The surface that this nanobody covers is largely helical, with a rim of loops, and it mixes nonpolar side chains with polar and charged ones. It belongs to a STAS domain-containing protein from Alicyclobacillaceae. All structures and outcomes here are computed, and none has been tested in the laboratory.

Target sequence: MSLSVQVTQASPQSAVVKVEGEVDIFTVDHLLAAIEKCNAKTIVLNCEGLVFIDSTGIGLLLRKMVELKEQGINVTFDSVPEPIDAILDEMGIYEILDELNGR

Starting nanobody: QVQLQESGGGLVQPGGSLRLSCAASGSDVRIILSGWYRQVPGKERELVATIFGEDDASFADSARGRFTISRGNAKNTVYLQMNNLKPEDTAVYYCWSLVSRGGISETWGQGTQVTVSS

Predicted complex (target, then binder):
Amino acid sequence: MSLSVQVTQASPQSAVVKVEGEVDIFTVDHLLAAIEKCNAKTIVLNCEGLVFIDSTGIGLLLRKMVELKEQGINVTFDSVPEPIDAILDEMGIYEILDELNGR
Amino acid sequence: QVQLQESGGGLVQPGGSLRLSCAASGSDVRIILSGWYRQVPGKERELVATIFGEDDASFADSARGRFTISRGNAKNTVYLQMNNLKPEDTAVYYCWSLVSRGGISETWGQGTQVTVSS
Repeated sequence: MSLSVQVTQASPQSAVVKVEGEVDIFTVDHLLAAIEKCNAKTIVLNCEGLVFIDSTGIGLLLRKMVELKEQGINVTFDSVPEPIDAILDEMGIYEILDELNGR
Repeated sequence: QVQLQESGGGLVQPGGSLRLSCAASGSDVRIILSGWYRQVPGKERELVATIFGEDDASFADSARGRFTISRGNAKNTVYLQMNNLKPEDTAVYYCWSLVSRGGISETWGQGTQVTVSS
């Protein structure tokens, strides 16, 4: 039930959001708020410290990514730990992301 | 564009129940994630419940133990069953869905009023 989010401006048009802890219905709004405050066209979610994400957390994050894509802002995942990567793959999240990005 | 049609709101006494429905328009629509938000005038919209896929549900603390969320047999309808309703549940309830139909998009219903009073 805890989440830590840190935002770093990597360049004038890109930001990195470092995510540590758990993303679920109770914490996801904290992550979404941090993403919304980024002043960037490209936002990279550094997931190295992500230890848990459930279907509500990823679903609401996907919703935000759709909203931002319509505004010309791309959000991508980076450094996804193997256990999380397997969960996202089993849920079909990478296929949804491909569809969102026109692939 | 996929449209959501909400129904089931109304006036109910405290302790009563209501079942809200949310139906997605069109054929070949696939609902990825759906949820219910509610809004009391002058306040921000708050999340009540979500369902991912067919049966992966989550609830805000205010709804836990009293509400359930499910998908209908046709799989293009989402239900919110609200039991043991309290005056604090009075709000406009909005259905929301992330859908796939030749691309990924989100859509909202127009809202349905739930009023709990004696």

Residues are numbered sequentially along each chain, not by an antibody scheme. Every substitution is in the binder, and each mutant is compared with the baseline, the best design up to that point.

What does p.Leu33Phe do in CDR1? The calculation favors it, and it becomes the baseline. Leucine touches the target's Gly59, while phenylalanine also reaches Thr56 and Leu60, and the binder's Phe52 gains contact with target Leu62. Glycine leaves an open patch on a helix, which a flat ring probably covers more fully.

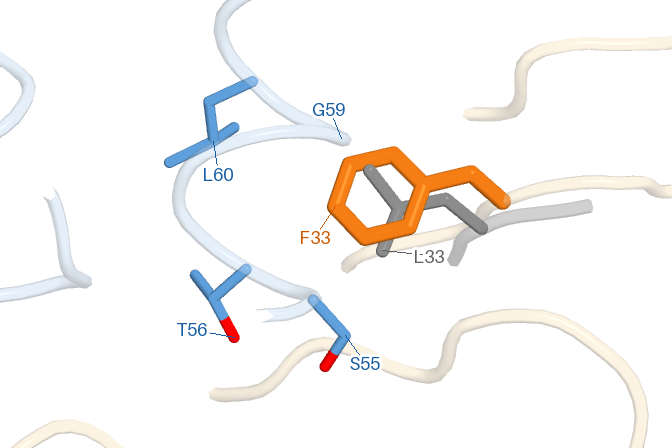
The p.Leu33Phe site near target Ser55, Thr56, Gly59 and Leu60, with the old side chain gray, the new one orange and target residues blue. Dashes in these pictures mark polar contacts in a single prediction; the discussion ignores those that don't recur across predictions.

How does p.Phe59Lys fare in CDR2? It ranks about level with the baseline and is not kept. Both side chains only graze the target's Ile25, so the new charge has little to act on. The binder's Phe33 loses contact with target Thr56 at no evident cost.

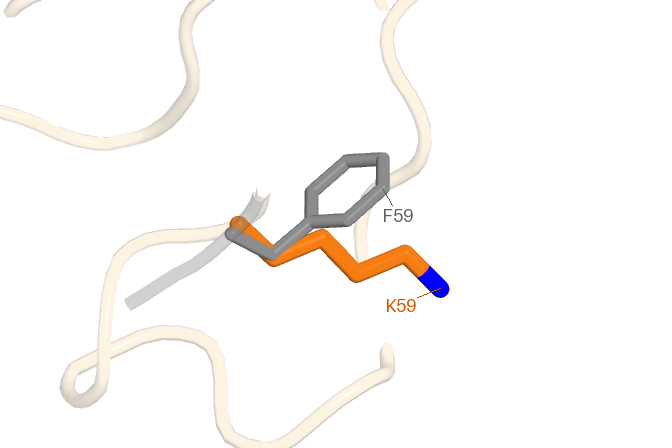
The p.Phe59Lys site, with no target residue close enough to be drawn.

Does p.Ile32Leu in CDR1 change the prediction? It makes no clear difference, and isoleucine stays. Either isomer rests against the target's Ile96, suggesting that this nonpolar contact tolerates a shift in branching.

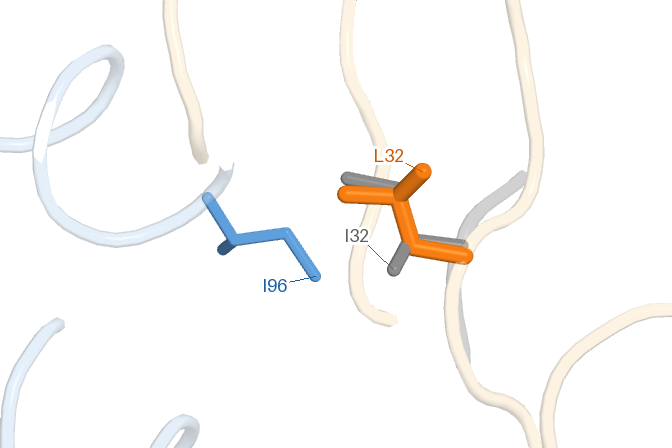
The p.Ile32Leu site beside target Ile96.

What follows from p.Arg30Lys, also in CDR1? The mutant scores about the same and is set aside. Arginine forms a salt bridge with the target's Glu99, whereas lysine holds no steady contact. Meanwhile the binder's Trp108 meets target Arg63. Either that compensates or the bridge is worth little, as is common for exposed ion pairs.

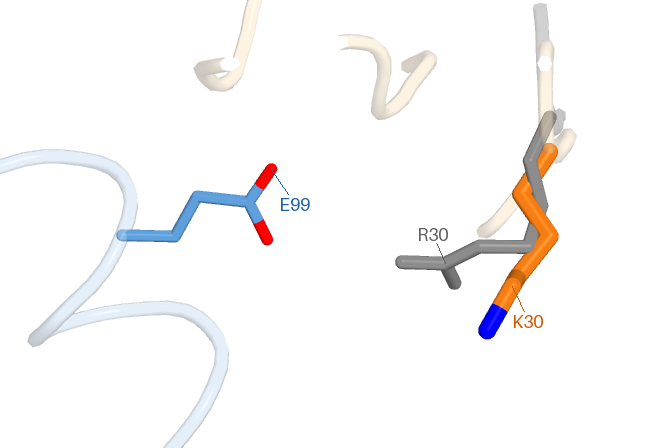
The p.Arg30Lys site beside target Glu99.

Where does p.Ser58Gly in CDR2 rank? It ranks higher and is carried forward. Serine hydrogen-bonds to the target's Thr56, which glycine merely brushes, so the contacts do not explain the gain. Glycine may relieve crowding or allow a more comfortable backbone shape.

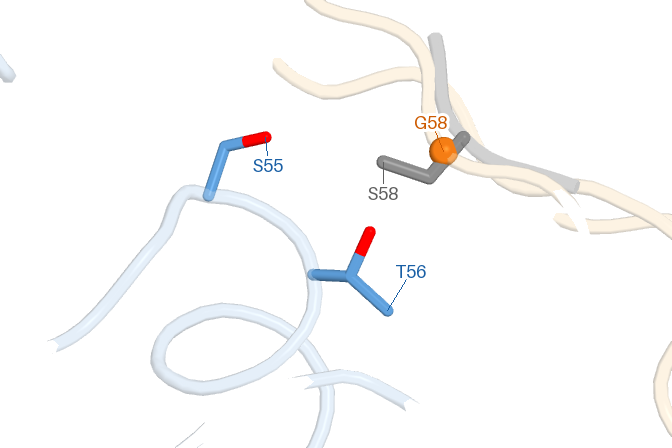
The p.Ser58Gly site near target Ser55 and Thr56.

What is the effect of p.Phe52Gly in the same loop? It is predicted to diminish binding sharply and is dropped. The ring lies against the target's Ser55, Ile58, Gly59, Leu62, Met91 and Ile93, and glycine keeps none of these contacts. The binder's Phe33 shifts toward target Ile58, Leu62 and Ile93, leaving Thr56 and Leu60, and the binder's Arg30 loses its salt bridge. A single ring apparently cannot cover both patches.

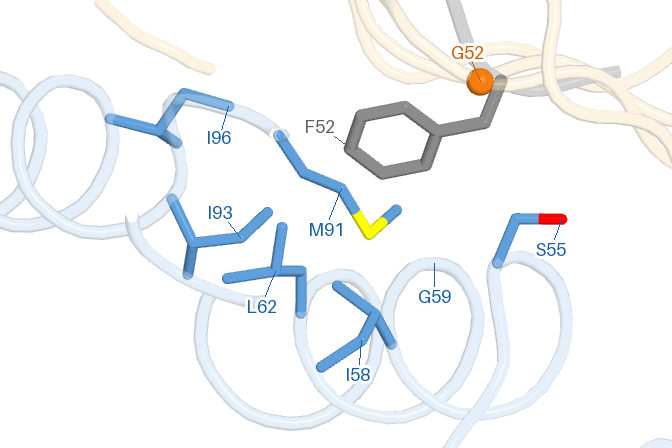
The p.Phe52Gly site among target Ser55, Ile58, Gly59, Leu62, Met91, Ile93 and Ile96.

How does p.Thr50Ser in CDR2 compare? It scores level with the baseline, which stands. Serine preserves the hydrogen bond to the target's Thr56 but gives up threonine's close packing there, so the extra methyl group seems dispensable.

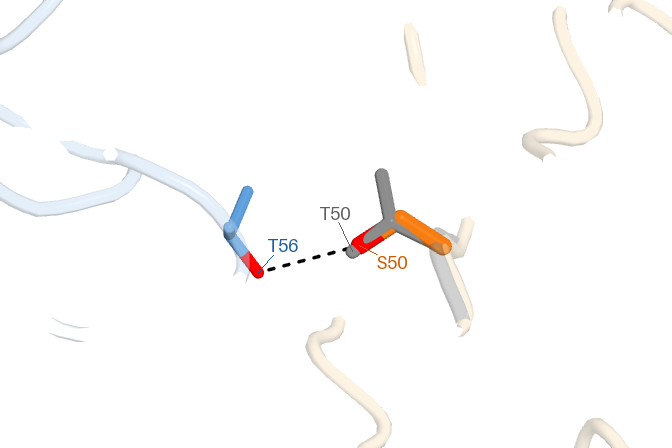
The p.Thr50Ser site beside target Thr56.

What happens with p.Phe52Leu? The ranking hardly moves, and phenylalanine is retained. Leucine keeps the target's Ser55 and Met91 but not the rest of the ring's partners. The binder's Asp56 gains a backbone hydrogen bond to target Ser55, while its Gly103 loses one to target Glu99. Taken with the glycine mutant, this suggests that position 52 needs nonpolar bulk, though not necessarily a ring.

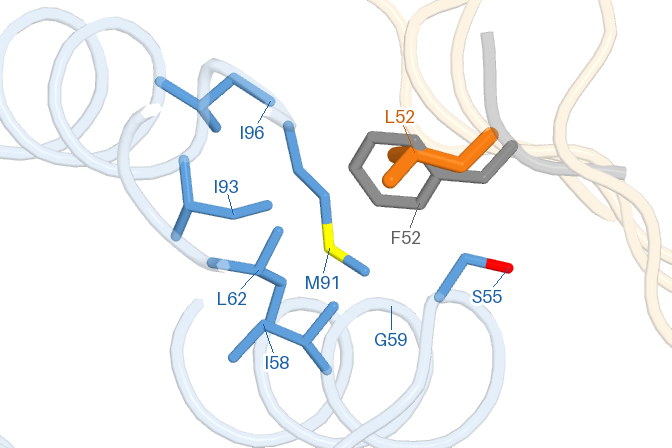
The p.Phe52Leu site among target Ser55, Ile58, Gly59, Leu62, Met91, Ile93 and Ile96.

What does the calculation make of p.Phe33Trp? It strongly disfavors the mutant, so Phe33 stays. Tryptophan leaves the target's Thr56 and Leu60, hydrogen-bonds to the backbone of Ser55, and lies against Ser55, Ile58, Gly59, Leu62, Met91 and Ile93. That is the territory of the binder's Phe52, which loses target Gly59 and Leu62. The larger ring probably competes with its neighbor, so its added contacts bring no benefit.

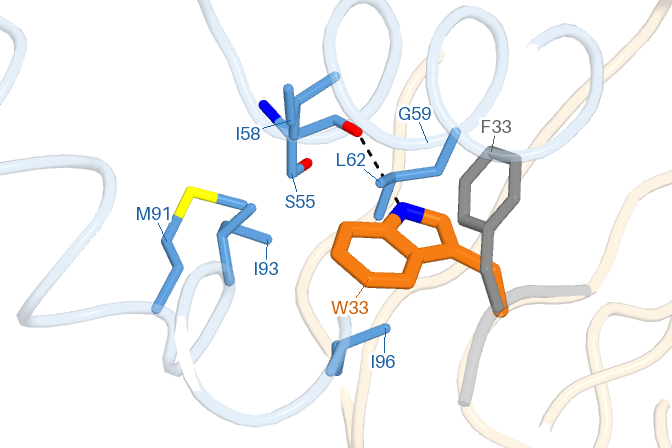
The p.Phe33Trp site among target Ser55, Ile58, Gly59, Leu62, Met91, Ile93 and Ile96.

How does p.Asp56Arg perform in CDR2? It outperforms the baseline in silico and replaces it. Aspartate touches and hydrogen-bonds to the target's Ser55. Arginine stays against that serine, bonds to it through the backbone and extends to Met91, although the binder's Phe52 loses contact with the serine. The long arginine stem may help cover the methionine. Positive charge could also suit the nearby target Glu90, but no salt bridge appears.

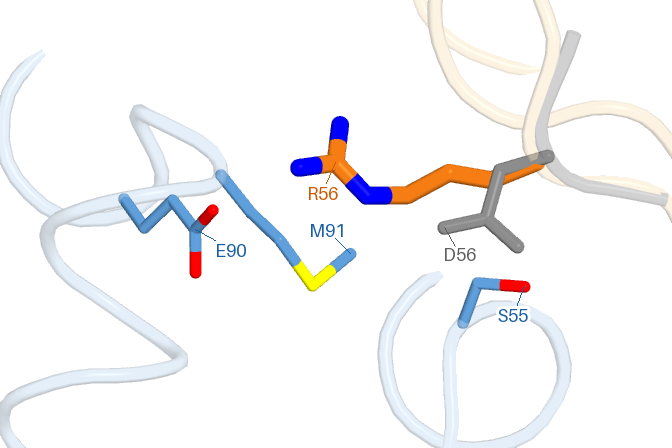
The p.Asp56Arg site near target Ser55, Glu90 and Met91.

What comes of p.Ser100Glu in CDR3? It scores below the baseline and is discarded. Serine hydrogen-bonds to the target's Glu99, while glutamate puts a like charge against it, and repulsion is the likely cost. The binder also loses the salt bridge from Arg30 and the contact of Ile32 with target Ile96.

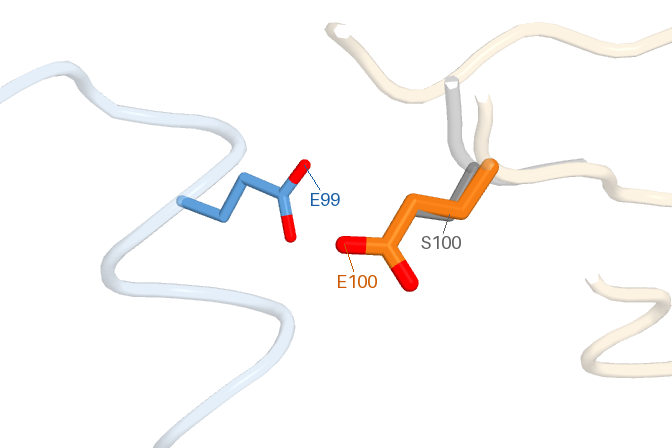
The p.Ser100Glu site beside target Glu99.

Does p.Trp96Ser in CDR3 alter the ranking? It comes out about even, and tryptophan remains. The ring lies against the target's Arg63, and serine offers that residue a hydrogen bond instead. The binder's Tyr37 and Glu106 also settle against the arginine, perhaps making up for the missing bulk, while Glu106 no longer presses against target Glu67.

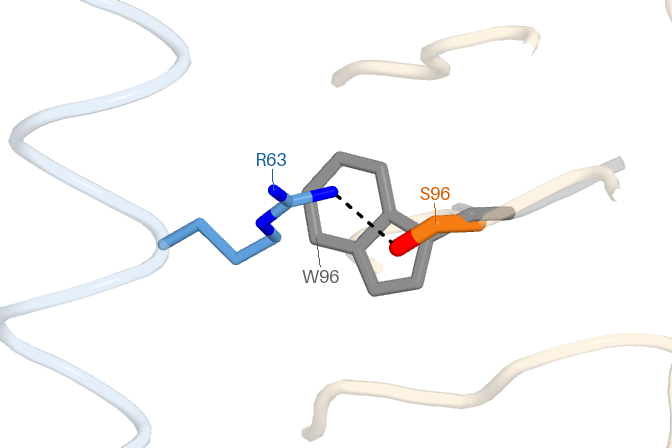
The p.Trp96Ser site beside target Arg63.

Where does p.Ile104Thr in CDR3 leave the design? It ranks lower and is not adopted. Isoleucine fits against the target's Ile96, Glu99 and Leu100, whereas threonine only skims these and Val66. The binder's Arg30 salt bridge also disappears. A smaller, more polar side chain seems to cover this mostly nonpolar patch poorly.

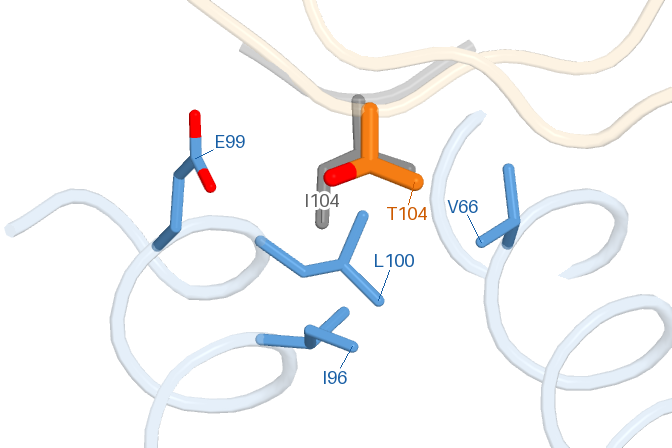
The p.Ile104Thr site near target Val66, Ile96, Glu99 and Leu100.

How is p.Arg56Asn judged? The calculation disfavors it, so arginine is kept. Asparagine still touches the target's Ser55 but lacks both the backbone hydrogen bond and the reach to Met91. Since neutral asparagine and acidic aspartate both trail arginine, its advantage probably involves length or positive charge, beyond simply removing an acid.

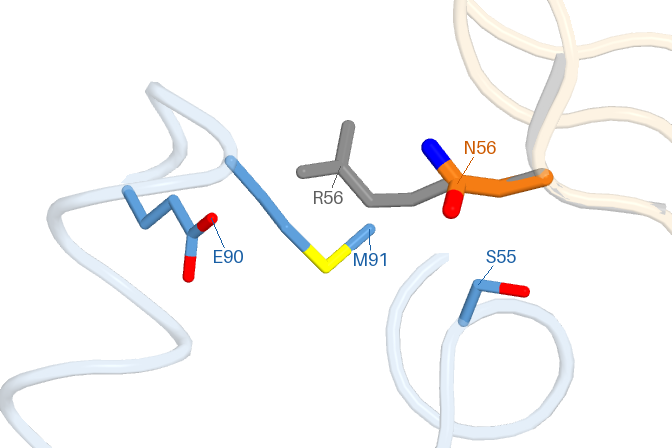
The p.Arg56Asn site near target Ser55, Glu90 and Met91.

What results from p.Gly58Asp? The mutant underperforms in silico, and glycine stays. Where glycine only brushes the target's Thr56, aspartate hydrogen-bonds to it and touches Ile25. However, it also brings its charge close to target Asp54, and the binder's Arg56 loses its backbone bond to target Ser55. Repulsion and crowding may both contribute.

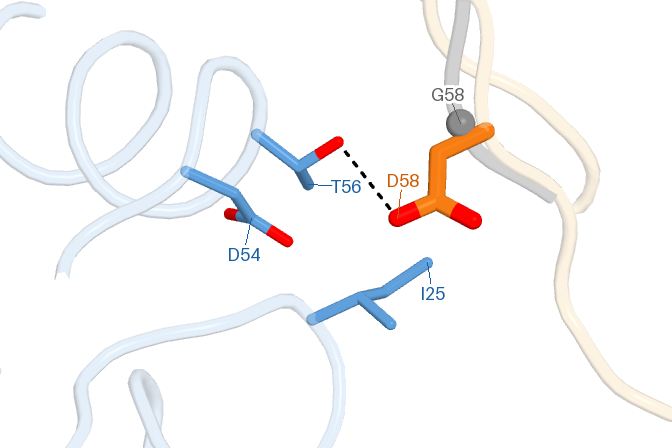
The p.Gly58Asp site near target Ile25, Asp54 and Thr56.

And what of p.Gly58Phe? It scores far below the baseline and is rejected. The ring meets the target's Ile25 and Thr56, but the binder loses the packing of Thr50 against target Thr56, the Arg56 backbone bond, and the contact of Asp61 with target Phe26. New contacts elsewhere do not make up the difference. With serine, aspartate and phenylalanine all behind glycine, limited room is a plausible common cause.

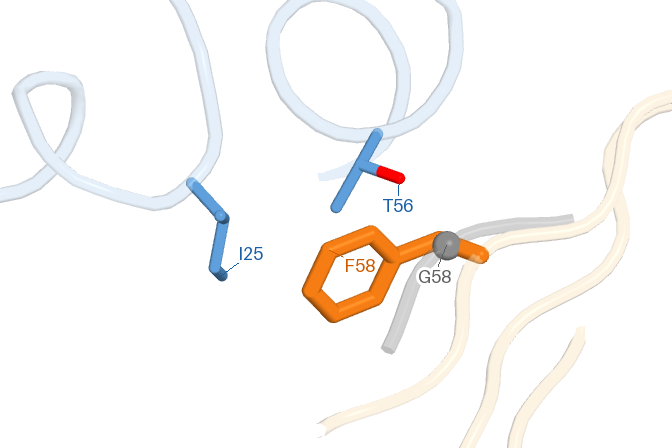
The p.Gly58Phe site near target Ile25 and Thr56.

What is predicted for p.Phe33Gly? It ranks much lower, leaving the baseline in place. The ring's contacts with the target's Gly59 and Leu60 vanish, and the binder's Thr50, Phe52 and Arg30 lose contacts too. Its Trp96 picks up target Leu60, evidently without restoring the fit. Phenylalanine appears to fill a space that glycine leaves empty, leucine underfills and tryptophan overruns.

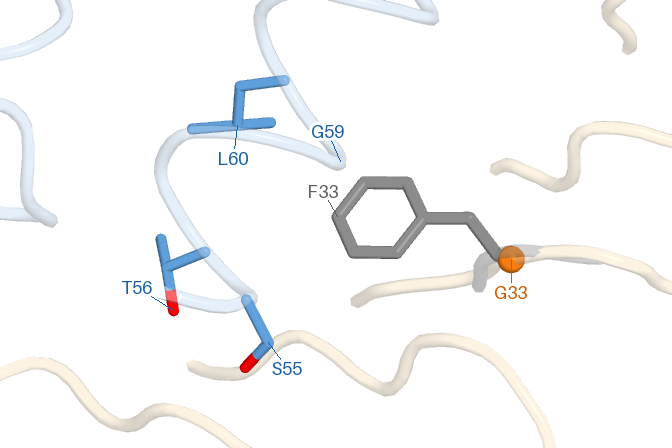
The p.Phe33Gly site near target Ser55, Thr56, Gly59 and Leu60.

How does p.Phe59Leu score? It is roughly tied with the baseline and is not taken up. Like phenylalanine and lysine, leucine makes only glancing contact with the target's Ile25, consistent with a position on the fringe of the interface.

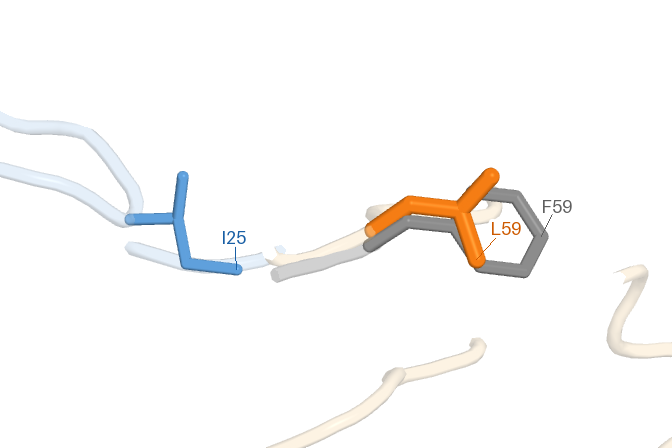
The p.Phe59Leu site near target Ile25.

What does p.Ile104Tyr bring? It is predicted to diminish binding, so isoleucine is retained. Tyrosine keeps the target's Ile96 and Glu99 and adds a hydrogen bond to the glutamate, but loses Leu100. The binder's Arg30 and Ser100 lose their bonds to that glutamate, and its Ile32 parts from target Ile96. Both threonine and tyrosine give up the close fit to Leu100, suggesting that isoleucine's shape and nonpolar character matter.

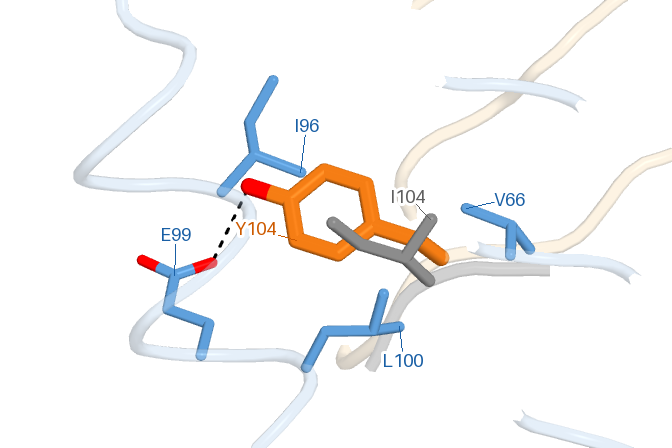
The p.Ile104Tyr site near target Val66, Ile96, Glu99 and Leu100.

The best design overall carries p.Leu33Phe, p.Ser58Gly and p.Asp56Arg. It ranks far above the starting nanobody, and its interface is predicted with confidence.

Final nanobody: QVQLQESGGGLVQPGGSLRLSCAASGSDVRIIFSGWYRQVPGKERELVATIFGEDRAGFADSARGRFTISRGNAKNTVYLQMNNLKPEDTAVYYCWSLVSRGGISETWGQGTQVTVSS

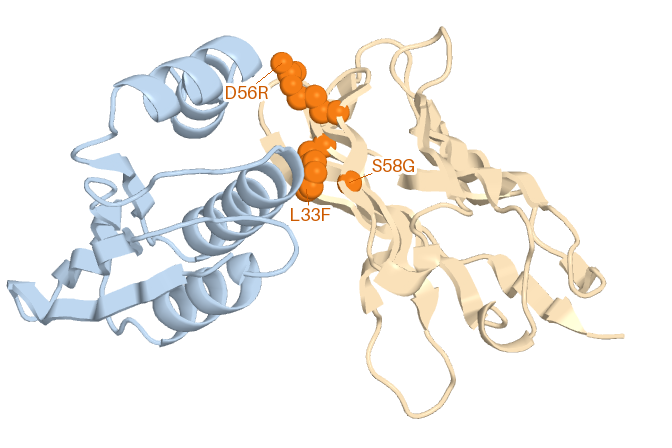
The whole final complex, with the target pale blue, the binder pale orange and the side chains that differ from the start as orange spheres.

On this target, the predictions favor well-fitted nonpolar cover of the helical surface. Binder position 33 does best with phenylalanine over target Gly59 and Leu60. Binder position 52 needs a bulky hydrophobe, phenylalanine or leucine, directed toward target Met91, and binder position 104 prefers isoleucine against target Ile96 and Leu100. In CDR2, the calculation favors arginine at 56, reaching target Ser55 and Met91, and glycine at 58, beside target Thr56. Serine suits binder position 100 as a partner for target Glu99. Binder positions 30, 32, 50, 59 and 96 tolerate the alternatives tried.

The predictions disfavor stripping the side chain from binder position 33 or 52, oversized rings at 33, 58 or 104, a small polar residue at 104, and acids that face the target's Asp54 or Glu99. An added hydrogen bond is no guarantee of a better ranking, especially when it comes at the expense of neighboring contacts.